User: How can a nanobody grip a surface where greasy leucines lie among charged and polar side chains? The target is an MBL fold metallo-hydrolase from Paenibacillaceae.

Target: MQLYAVKFGESPFQSKYVFRDASVNEPMRIPWSYYVARYRGKNILFDVGFRDPPTAEKWGIELIDVEPEVASVVDLSSIDTVFITHSHFDHIDNIDRFPGAQIIIGHDEYEHALQNASLSVRERLLQSNVLTVKEAELFLDTFRFEVVGGHTVGSSVVYFQHDGANYAITGDECYVAENLTARRPIGVFFNTEKNEAFLKKAHGIGVIPLPFHDSGIFQTYKKVTENMVQII

Starting nanobody, numbered sequentially along the chain: EVQLVESGGGLVQAGGSLRLSCAASGFTVSTNLMTWYRQAPGKEREWVAAILEEDLKVYADSVKGRFTISRDNSKNTVYLQMNSLKPEDTAVYYCNVLVRRSRGTRESYWGQGTQVTVSS

Modelled complex:
């Protein structure tokens, strides 16, 4: 397995959105990221980012054109599988770029996205190569896609094991690793109790979190390009 | 054998109404994703409305509030009620189903289409 984190943007952010228990709202700076894997001859994405400049301006996101960097490790024209953790714009909005990939998304999140997502996302989700997961399902004998429903109605995580270690690609069930390692619930949620239950379970089994907004990912793992690190 | 037969198309003046029908056989409409698409001359096929197994109904922005998708399980038929029709709605309308097979795979089937023409 080869696994990479990709930083496609940076922005200011507020600690109250990261931690529900933040007593002081402190400014911070976060990456905007997704994950890419090569595994058993398959090219796999975990979320897909977005590209809309008006949306980036609205959120204060400095977008980075990461496509040349990602293309150095994977053939983007031959993505086999896209796991979608949830349907917020920064995770799902580029899904139309992968018409040949099998999309995997939580069932309640799928229904939510068909009502609320952009037109291009809704059109893509109506295609035959979209599979919905109600609770949990195993893919490629390795990736356990599990619906949590904390951050959004069908927000999901992907568990896998590598070299005896348990990992979770968390979407926004963790904004940062500290959400899991210190069991601090996220500040933006649909159902905080479901987020808390996920954090308790994952902490109890020693999961290594792979969140989508943690600068520590890009500081800890081996740099392979300016905006990419190798996790595995 | 999966079959879809559209009917109810025709010529109508702007502001008028039509009801399209999609009669289905070889699968159950209540347990599969049913979608209406349309294709105007020289344009790509675009989705219009969809109905999911739990009666969740979703619409393209261009038709929301004017069109209503529904189904009659006793007749195994899906409908598209089209109100306040505009010349821009002129197209061939197609019924589509994603039939769920074993292990979660889905297969796409299309009807032959029905022409809707909206005159100004």
């Amino acid at each position: 397995m080869q696994l990479y984190a990709v930083k496609f943007g940076e922005s200011p952010f507020q600690s109250k959105y990261v931690f529900r228990d933040a007593s002081v709202n402190e400014p911070m700076r976060i990456p905007w990221s997704y994950y890419v894997a090569r595994y058993r001859g398959k090219n796999i994405l975990f979320d897909v980012g977005f590209r809309d400049p008006p949306t980036a301006e609205k959120w204060g996101i400095e977008l980075i054109d990461v496509e040349p960097e990602v293309a150095s490790v994977v053939d983007l024209s031959s993505i086999d599988t896209v796991f979608i953790t949830h349907s917020h714009f920064d995770h799902i909005d580029n899904i139309d770029r992968f018409p040949g990939a099998q999309i995997i998304i939580g069932h309640d999140e799928y229904e939510h996205a068909l009502q609320n997502a952009s037109l291009s996302v809704r059109e893509r989700l109506l295609q035959s190569n979209v599979l919905t997961v109600k609770e949990a399902e195993l893919f490629l004998d390795t990736f356990r896609f599990e619906v949590v429903g904390g951050h959004t109605v069908g927000s999901s995580v992907v568990y896998f094991q590598h070299d005896g270690a348990n990992y979770a690609i968390t979407g926004d069930e963790c904004y940062v690793a500290e959400n899991l390692t210190a069991r601090r619930p996220i500040g933006v949620f649909f159902n905080t109790e479901k987020n808390e239950a996920f954090l308790k379970k994952a902490h109890g089994i020693g999961v290594i979190p792979l969140p989508f907004h943690d600068s520590g990912i890009f500081q800890t793992y081996k740099k392979v390009t300016e905006n990419m690190v190798q996790i595995i | 054998e999966v079959q879809l037969v559209e009917s109810g198309g025709g010529l109508v003046q702007a502001g008028g109404s039509l009801r399209l029908s999609c009669a289905a056989s070889g699968f159950t409409v209540s347990t599969n994703l049913m979608t209406w698409y349309r294709q105007a001359p020289g344009k790509e096929r675009e989705w219009v409305a969809a109905i999911l197994e739990e009666d969740l109904k979703v619409y393209a922005d261009s038709v929301k509030g004017r069109f209503t998708i529904s189904r009659d399980n006793s007749k195994n038929t899906v409908y598209l009620q089209m109100n306040s029709l505009k010349p821009e709605d002129t197209a061939v309308y197609y019924c589509n189903v994603l039939v769920r097979r074993s292990r979660g795979t889905r297969e796409s089937y299309w009807g032959q289409g029905t022409q809707v023409t909206v005159s100004s």

Reply: It has to cover the leucines while giving nearby polar groups partners. At the start, the binder's framework W47 lies against target L119, R122, E123 and L126, its CDR2 covers target Y110 and L114, and its D61 forms a salt bridge with target R122. All structures and outcomes here are predictions, so experiments might show otherwise.

User: With that as the template, what does L98H do?

Reply: Computed binding goes down sharply. Binder L98, in CDR3, rests against target S128. With a polar histidine ring there, the candidate cannot be placed reliably on the target.

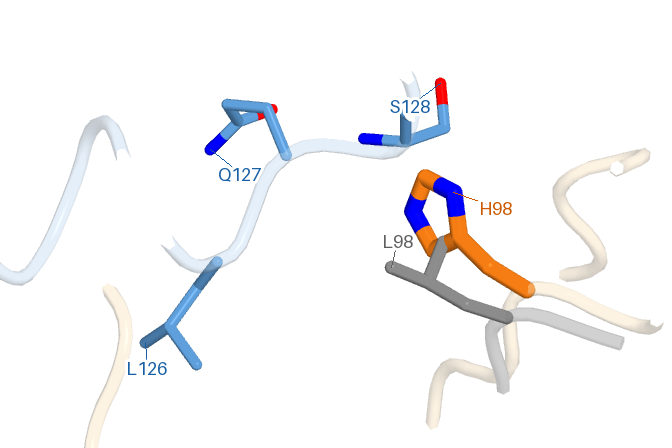
L98H overlaid on the earlier pose near target L126, Q127 and S128, with the old side chain gray, the new one orange and target residues blue. Each close-up shows one of several predicted models, with close polar atoms joined by dashes; some don't hold up in repeat predictions, and the text doesn't count them.

User: What about E53F in CDR2?

Reply: It brings a large predicted loss. The glutamate only grazes target H107, yet phenylalanine leaves the binding arrangement uncertain. So slight a contact does not explain the result.

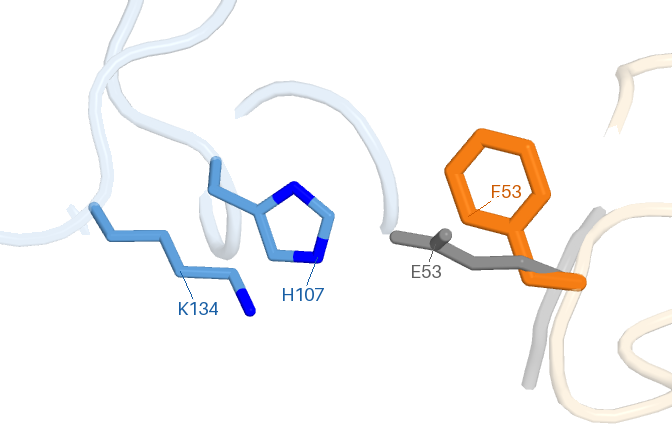
E53F beside target H107 and K134.

User: And A50L+R106L?

Reply: This candidate is predicted to bind far worse. Binder A50 in CDR2 brushes target L126, and R106 in CDR3 brushes target Y110, S128 and V130. No dependable complex emerges, so crowding at 50 and lost polarity at 106 remain guesses.

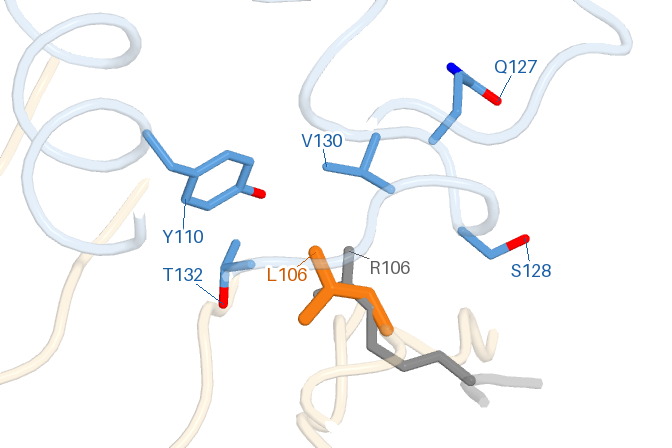
R106L near target Y110, S128 and V130.

User: How does L98E+R106K fare?

Reply: It is a much poorer predicted binder, with no trustworthy placement. An acid replaces the leucine beside target S128, while binder position 106 stays positive. L98E is the more drastic change chemically, but the pair does not separate their effects.

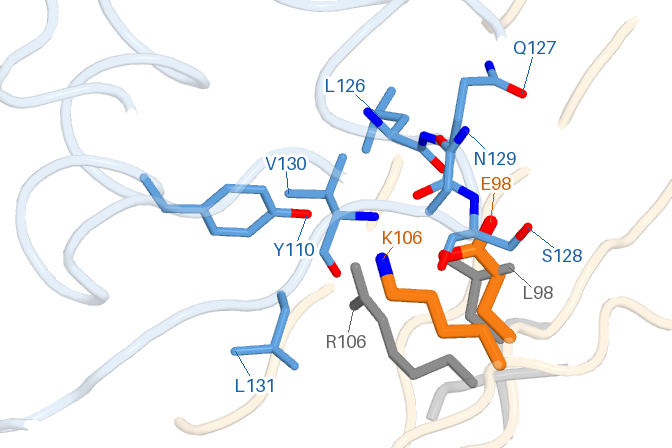
L98E+R106K overlaid on the earlier pose, near target Y110, S128 and V130.

User: What happens with L33I+R106W?

Reply: Computed binding falls steeply. Binder L33, in CDR1, sits against target L126. Isoleucine branches closer to the backbone, and tryptophan puts a broad ring where arginine made only light contact. Either might fit badly, but the new contacts are unresolved.

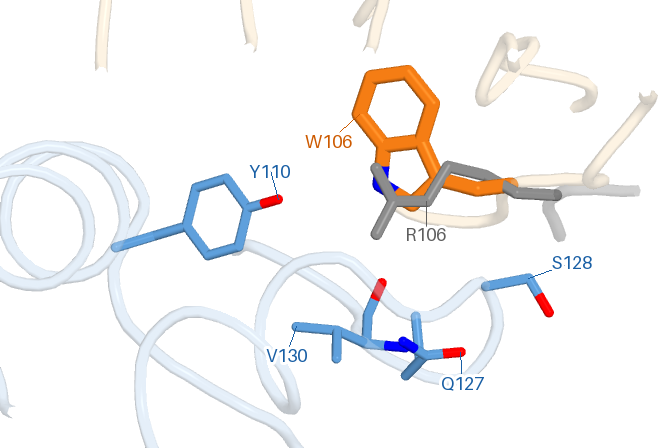
R106W near target Y110, Q127, S128 and V130.

User: And R106H+S108G, both in CDR3?

Reply: The predicted loss is large, and the candidate finds no settled position. Histidine has less reach than the arginine that skimmed the target. Binder S108 has no lasting contact, though glycine could loosen the loop.

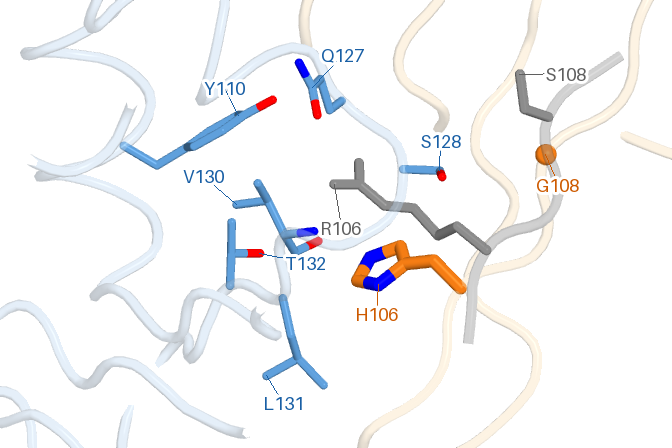
R106H+S108G with target Y110, S128 and V130.

User: What does L52I+Y59G do in CDR2?

Reply: It is expected to be a far weaker binder. Binder L52 covers target Y110 and L114, and the backbone of Y59 hydrogen-bonds to target R122. Altered branching or a floppier backbone could disturb these contacts, but the new complex is too uncertain to tell.

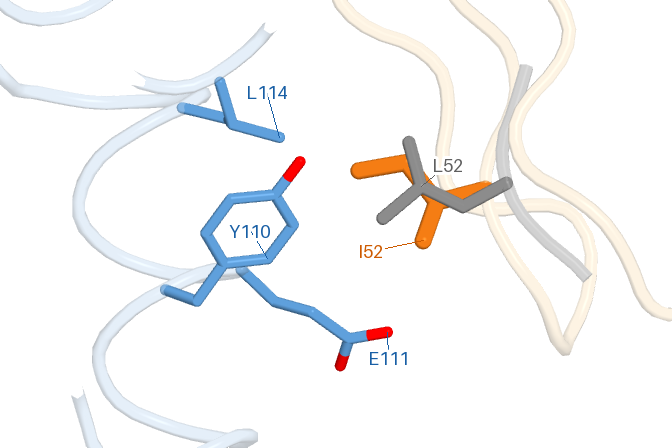
L52I beside target Y110, E111 and L114.

User: How about L98N?

Reply: Computed binding drops a long way. Asparagine is close to leucine in size but polar, and no reliable arrangement replaces the old contact with target S128.

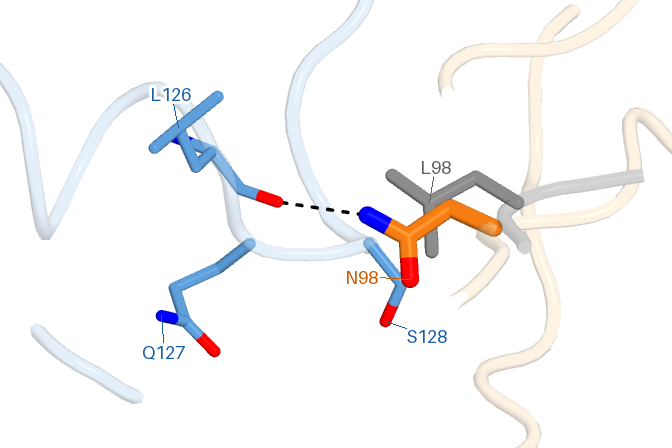
L98N near target L126, Q127 and S128.

User: And L98V?

Reply: It too is predicted to bind much worse, with its placement unclear. Valine is hydrophobic, so greasiness alone seems insufficient beside target S128. Leucine's length and shape probably matter.

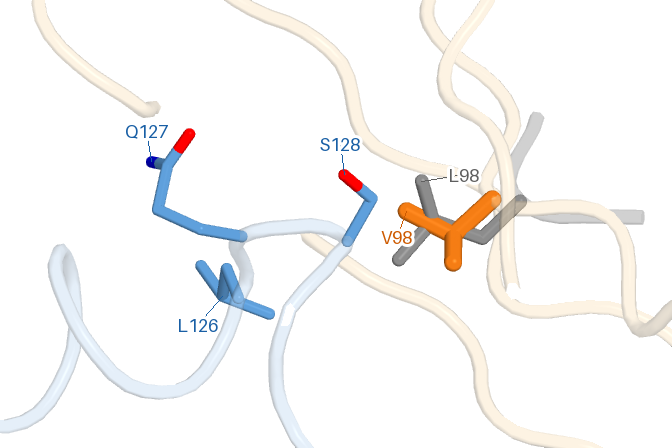
L98V near target L126, Q127 and S128.

User: What does G104H do in CDR3?

Reply: It gives a large predicted gain and replaces the starting design as the template. Glycine hardly reaches target L131. Histidine lies against target L131 and E137 and hydrogen-bonds to E137, while its backbone bonds to target Q102. Binder R103 also gains a salt bridge to E137, although binder V58 loses contact with target Q115. A ring offering both surface and polar atoms plausibly suits this pairing of leucine and acid.

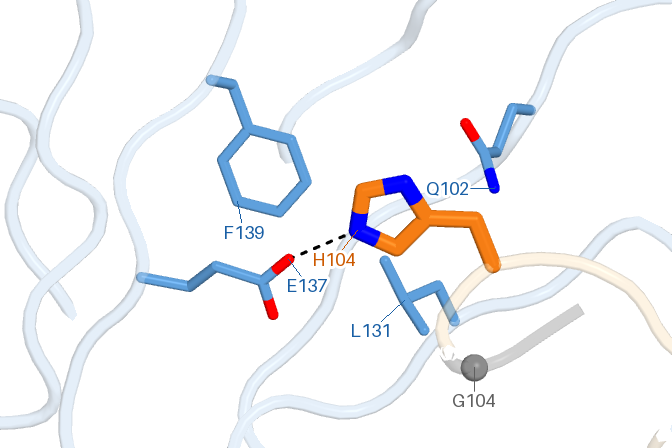
G104H among target Q102, L131, E137 and F139.

User: On that template, what about E54R in CDR2?

Reply: Computed binding is about unchanged, so the template stays. Binder E54 hydrogen-bonds to target H107 but sits near the like charge of target E111. Arginine makes no steady contact, so relief from repulsion may offset the lost bond.

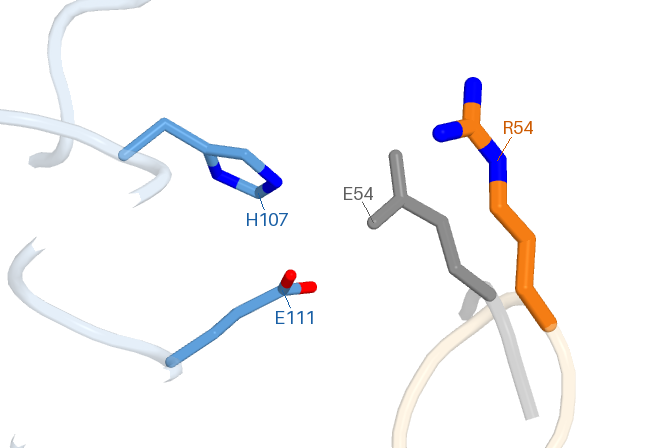
E54R near target H107 and E111.

User: And L98G+H104R?

Reply: This is a far poorer predicted binder. Binder R104 keeps the contacts with target Q102 and L131, forms a salt bridge with E137, and reaches F139 and the backbone of L138. However, binder G98 loses target S128, and binder R106 settles against S128 while giving up its bond to the target V130 backbone. Earlier results make L98G the likelier cause, though H104R is not tested alone.

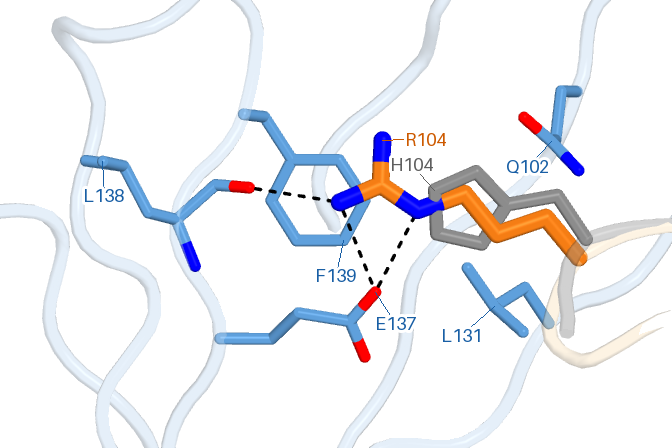
H104R among target Q102, L131, E137, L138 and F139.

User: What comes of Y59M+R103L?

Reply: Computed binding goes down greatly. Binder position 59 loses its backbone bond to target R122, and leucine at 103 cannot keep the salt bridge to target E137. Binder V58 regains target Q115, apparently too little to make up for these polar links.

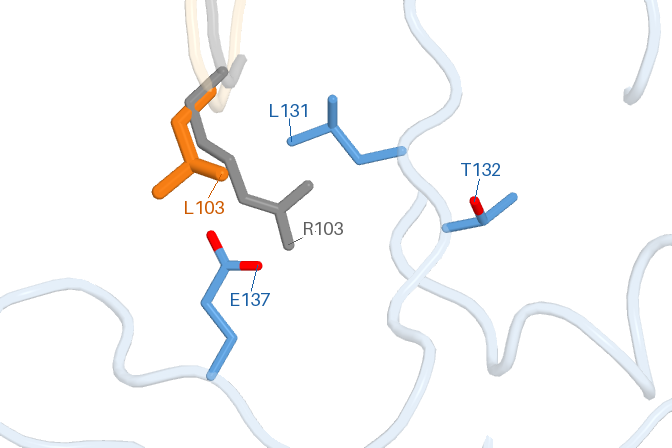
R103L near target L131, T132 and E137.

User: What about R106S alone?

Reply: A large predicted loss follows. In this template, binder R106 hydrogen-bonds to the backbone of target Q127 and V130. Serine merely rests against target S128, probably too short to make those bonds, while binder L98 picks up contact with target Q127.

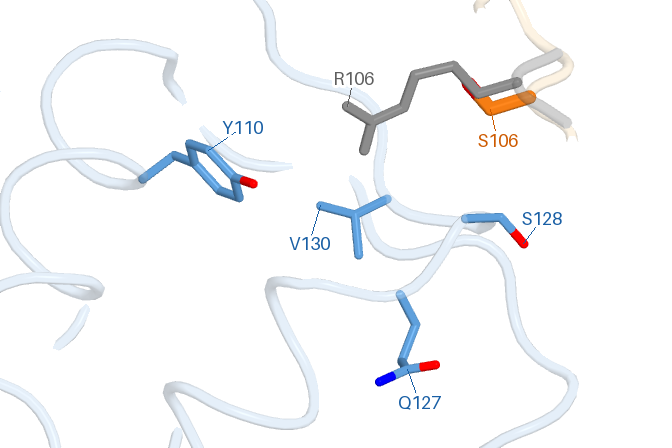
R106S near target Y110, Q127, S128 and V130.

User: And V58A+R106K?

Reply: The candidate is predicted to bind better and becomes the template. Binder A58, in CDR2, still meets target L114. Binder K106 keeps the bond to the target V130 backbone, drops the one to Q127 and leans on S128. Target Q115 gains a bond to the backbone of binder K57 and loses contact with binder L56. The smaller alanine may let CDR2 resettle, but neither substitution can take sole credit.

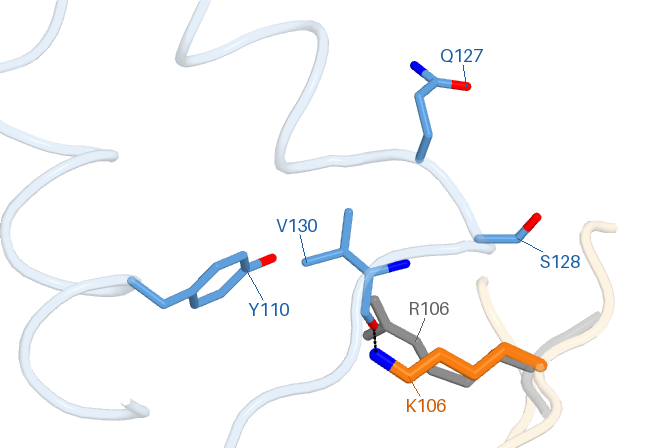
R106K near target Y110, Q127, S128 and V130.

User: How does L52R+L56I fare?

Reply: It is expected to be a much weaker binder, and the template is kept. Binder L52 covers target Y110 and L114, and binder L56 touches target E111. The new complex is unresolved, but a charge on that hydrophobic patch could be costly, as could altered branching at 56.

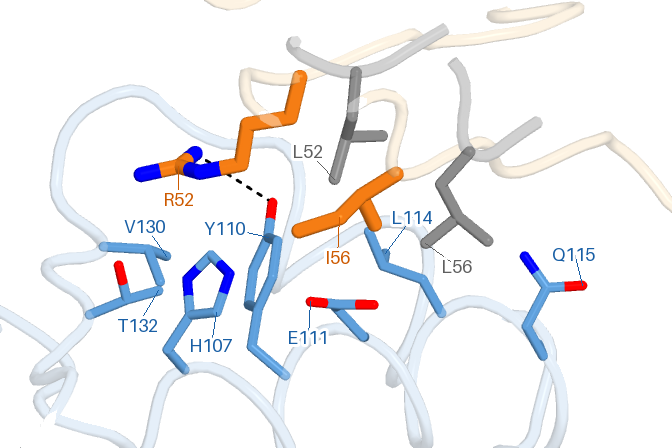
L52R+L56I near target Y110, E111, L114 and Q115.

User: What does E54T do?

Reply: Computed binding goes up, and the substitution is kept. The binder's glutamate sat near the negative charge of target E111, whereas threonine hydrogen-bonds to it. Since arginine made no steady contact and brought no gain in an earlier template, a short, well-placed donor seems more useful than an opposite charge.

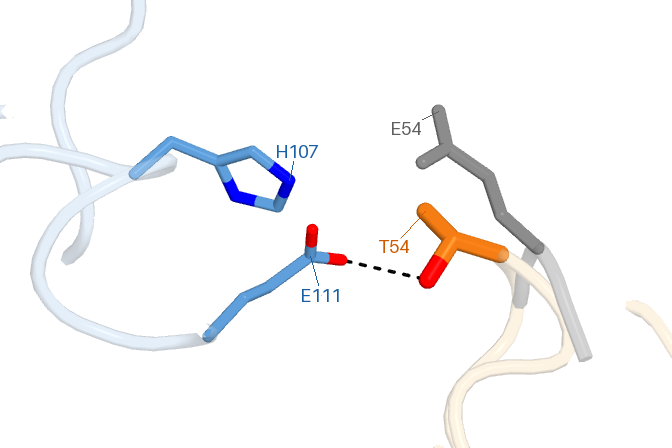
E54T near target H107 and E111.

User: Which design is best overall?

Reply: The one carrying E54T+V58A+G104H+R106K. It is a far better predicted binder than the start, and its interface is modelled with confidence.

Final sequence: EVQLVESGGGLVQAGGSLRLSCAASGFTVSTNLMTWYRQAPGKEREWVAAILETDLKAYADSVKGRFTISRDNSKNTVYLQMNSLKPEDTAVYYCNVLVRRSRHTKESYWGQGTQVTVSS

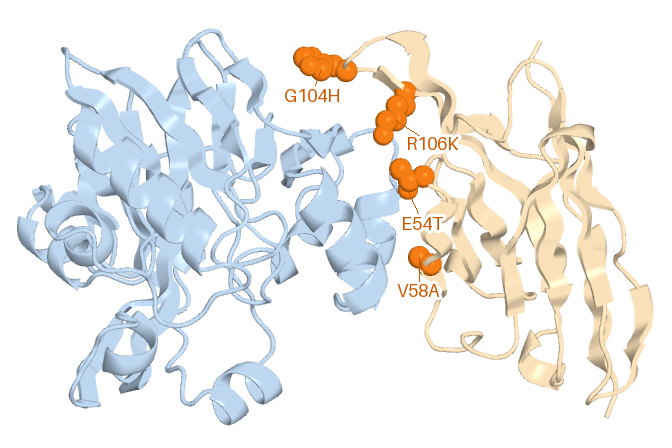
The final complex, with the target pale blue, the binder pale orange and side chains that differ from the start as orange spheres.

User: So what does this target want from a binder?

Reply: The predictions favor hydrophobic cover with well-placed polar links around it. Binder L33, W47 and A50 gather on target L126, while binder L52 and A58 cover target L114. Binder D61 and the backbone of Y59 hold target R122, although W47 and D61 are never varied.

In CDR3, they favor leucine at 98, histidine at 104 against target L131 and E137, arginine at 103 to pair with that acid, and a long donor such as lysine at 106 to reach the target backbone. In CDR2, they favor a small neutral donor at 54, facing target E111.

They argue against replacing binder L98, shortening 106 to serine, putting phenylalanine at 53 or leaving an acid at 54. Substitutions at 33, 50, 52, 56, 59, 103 and 108 also accompany large predicted losses, but only in pairs, so their individual costs remain uncertain.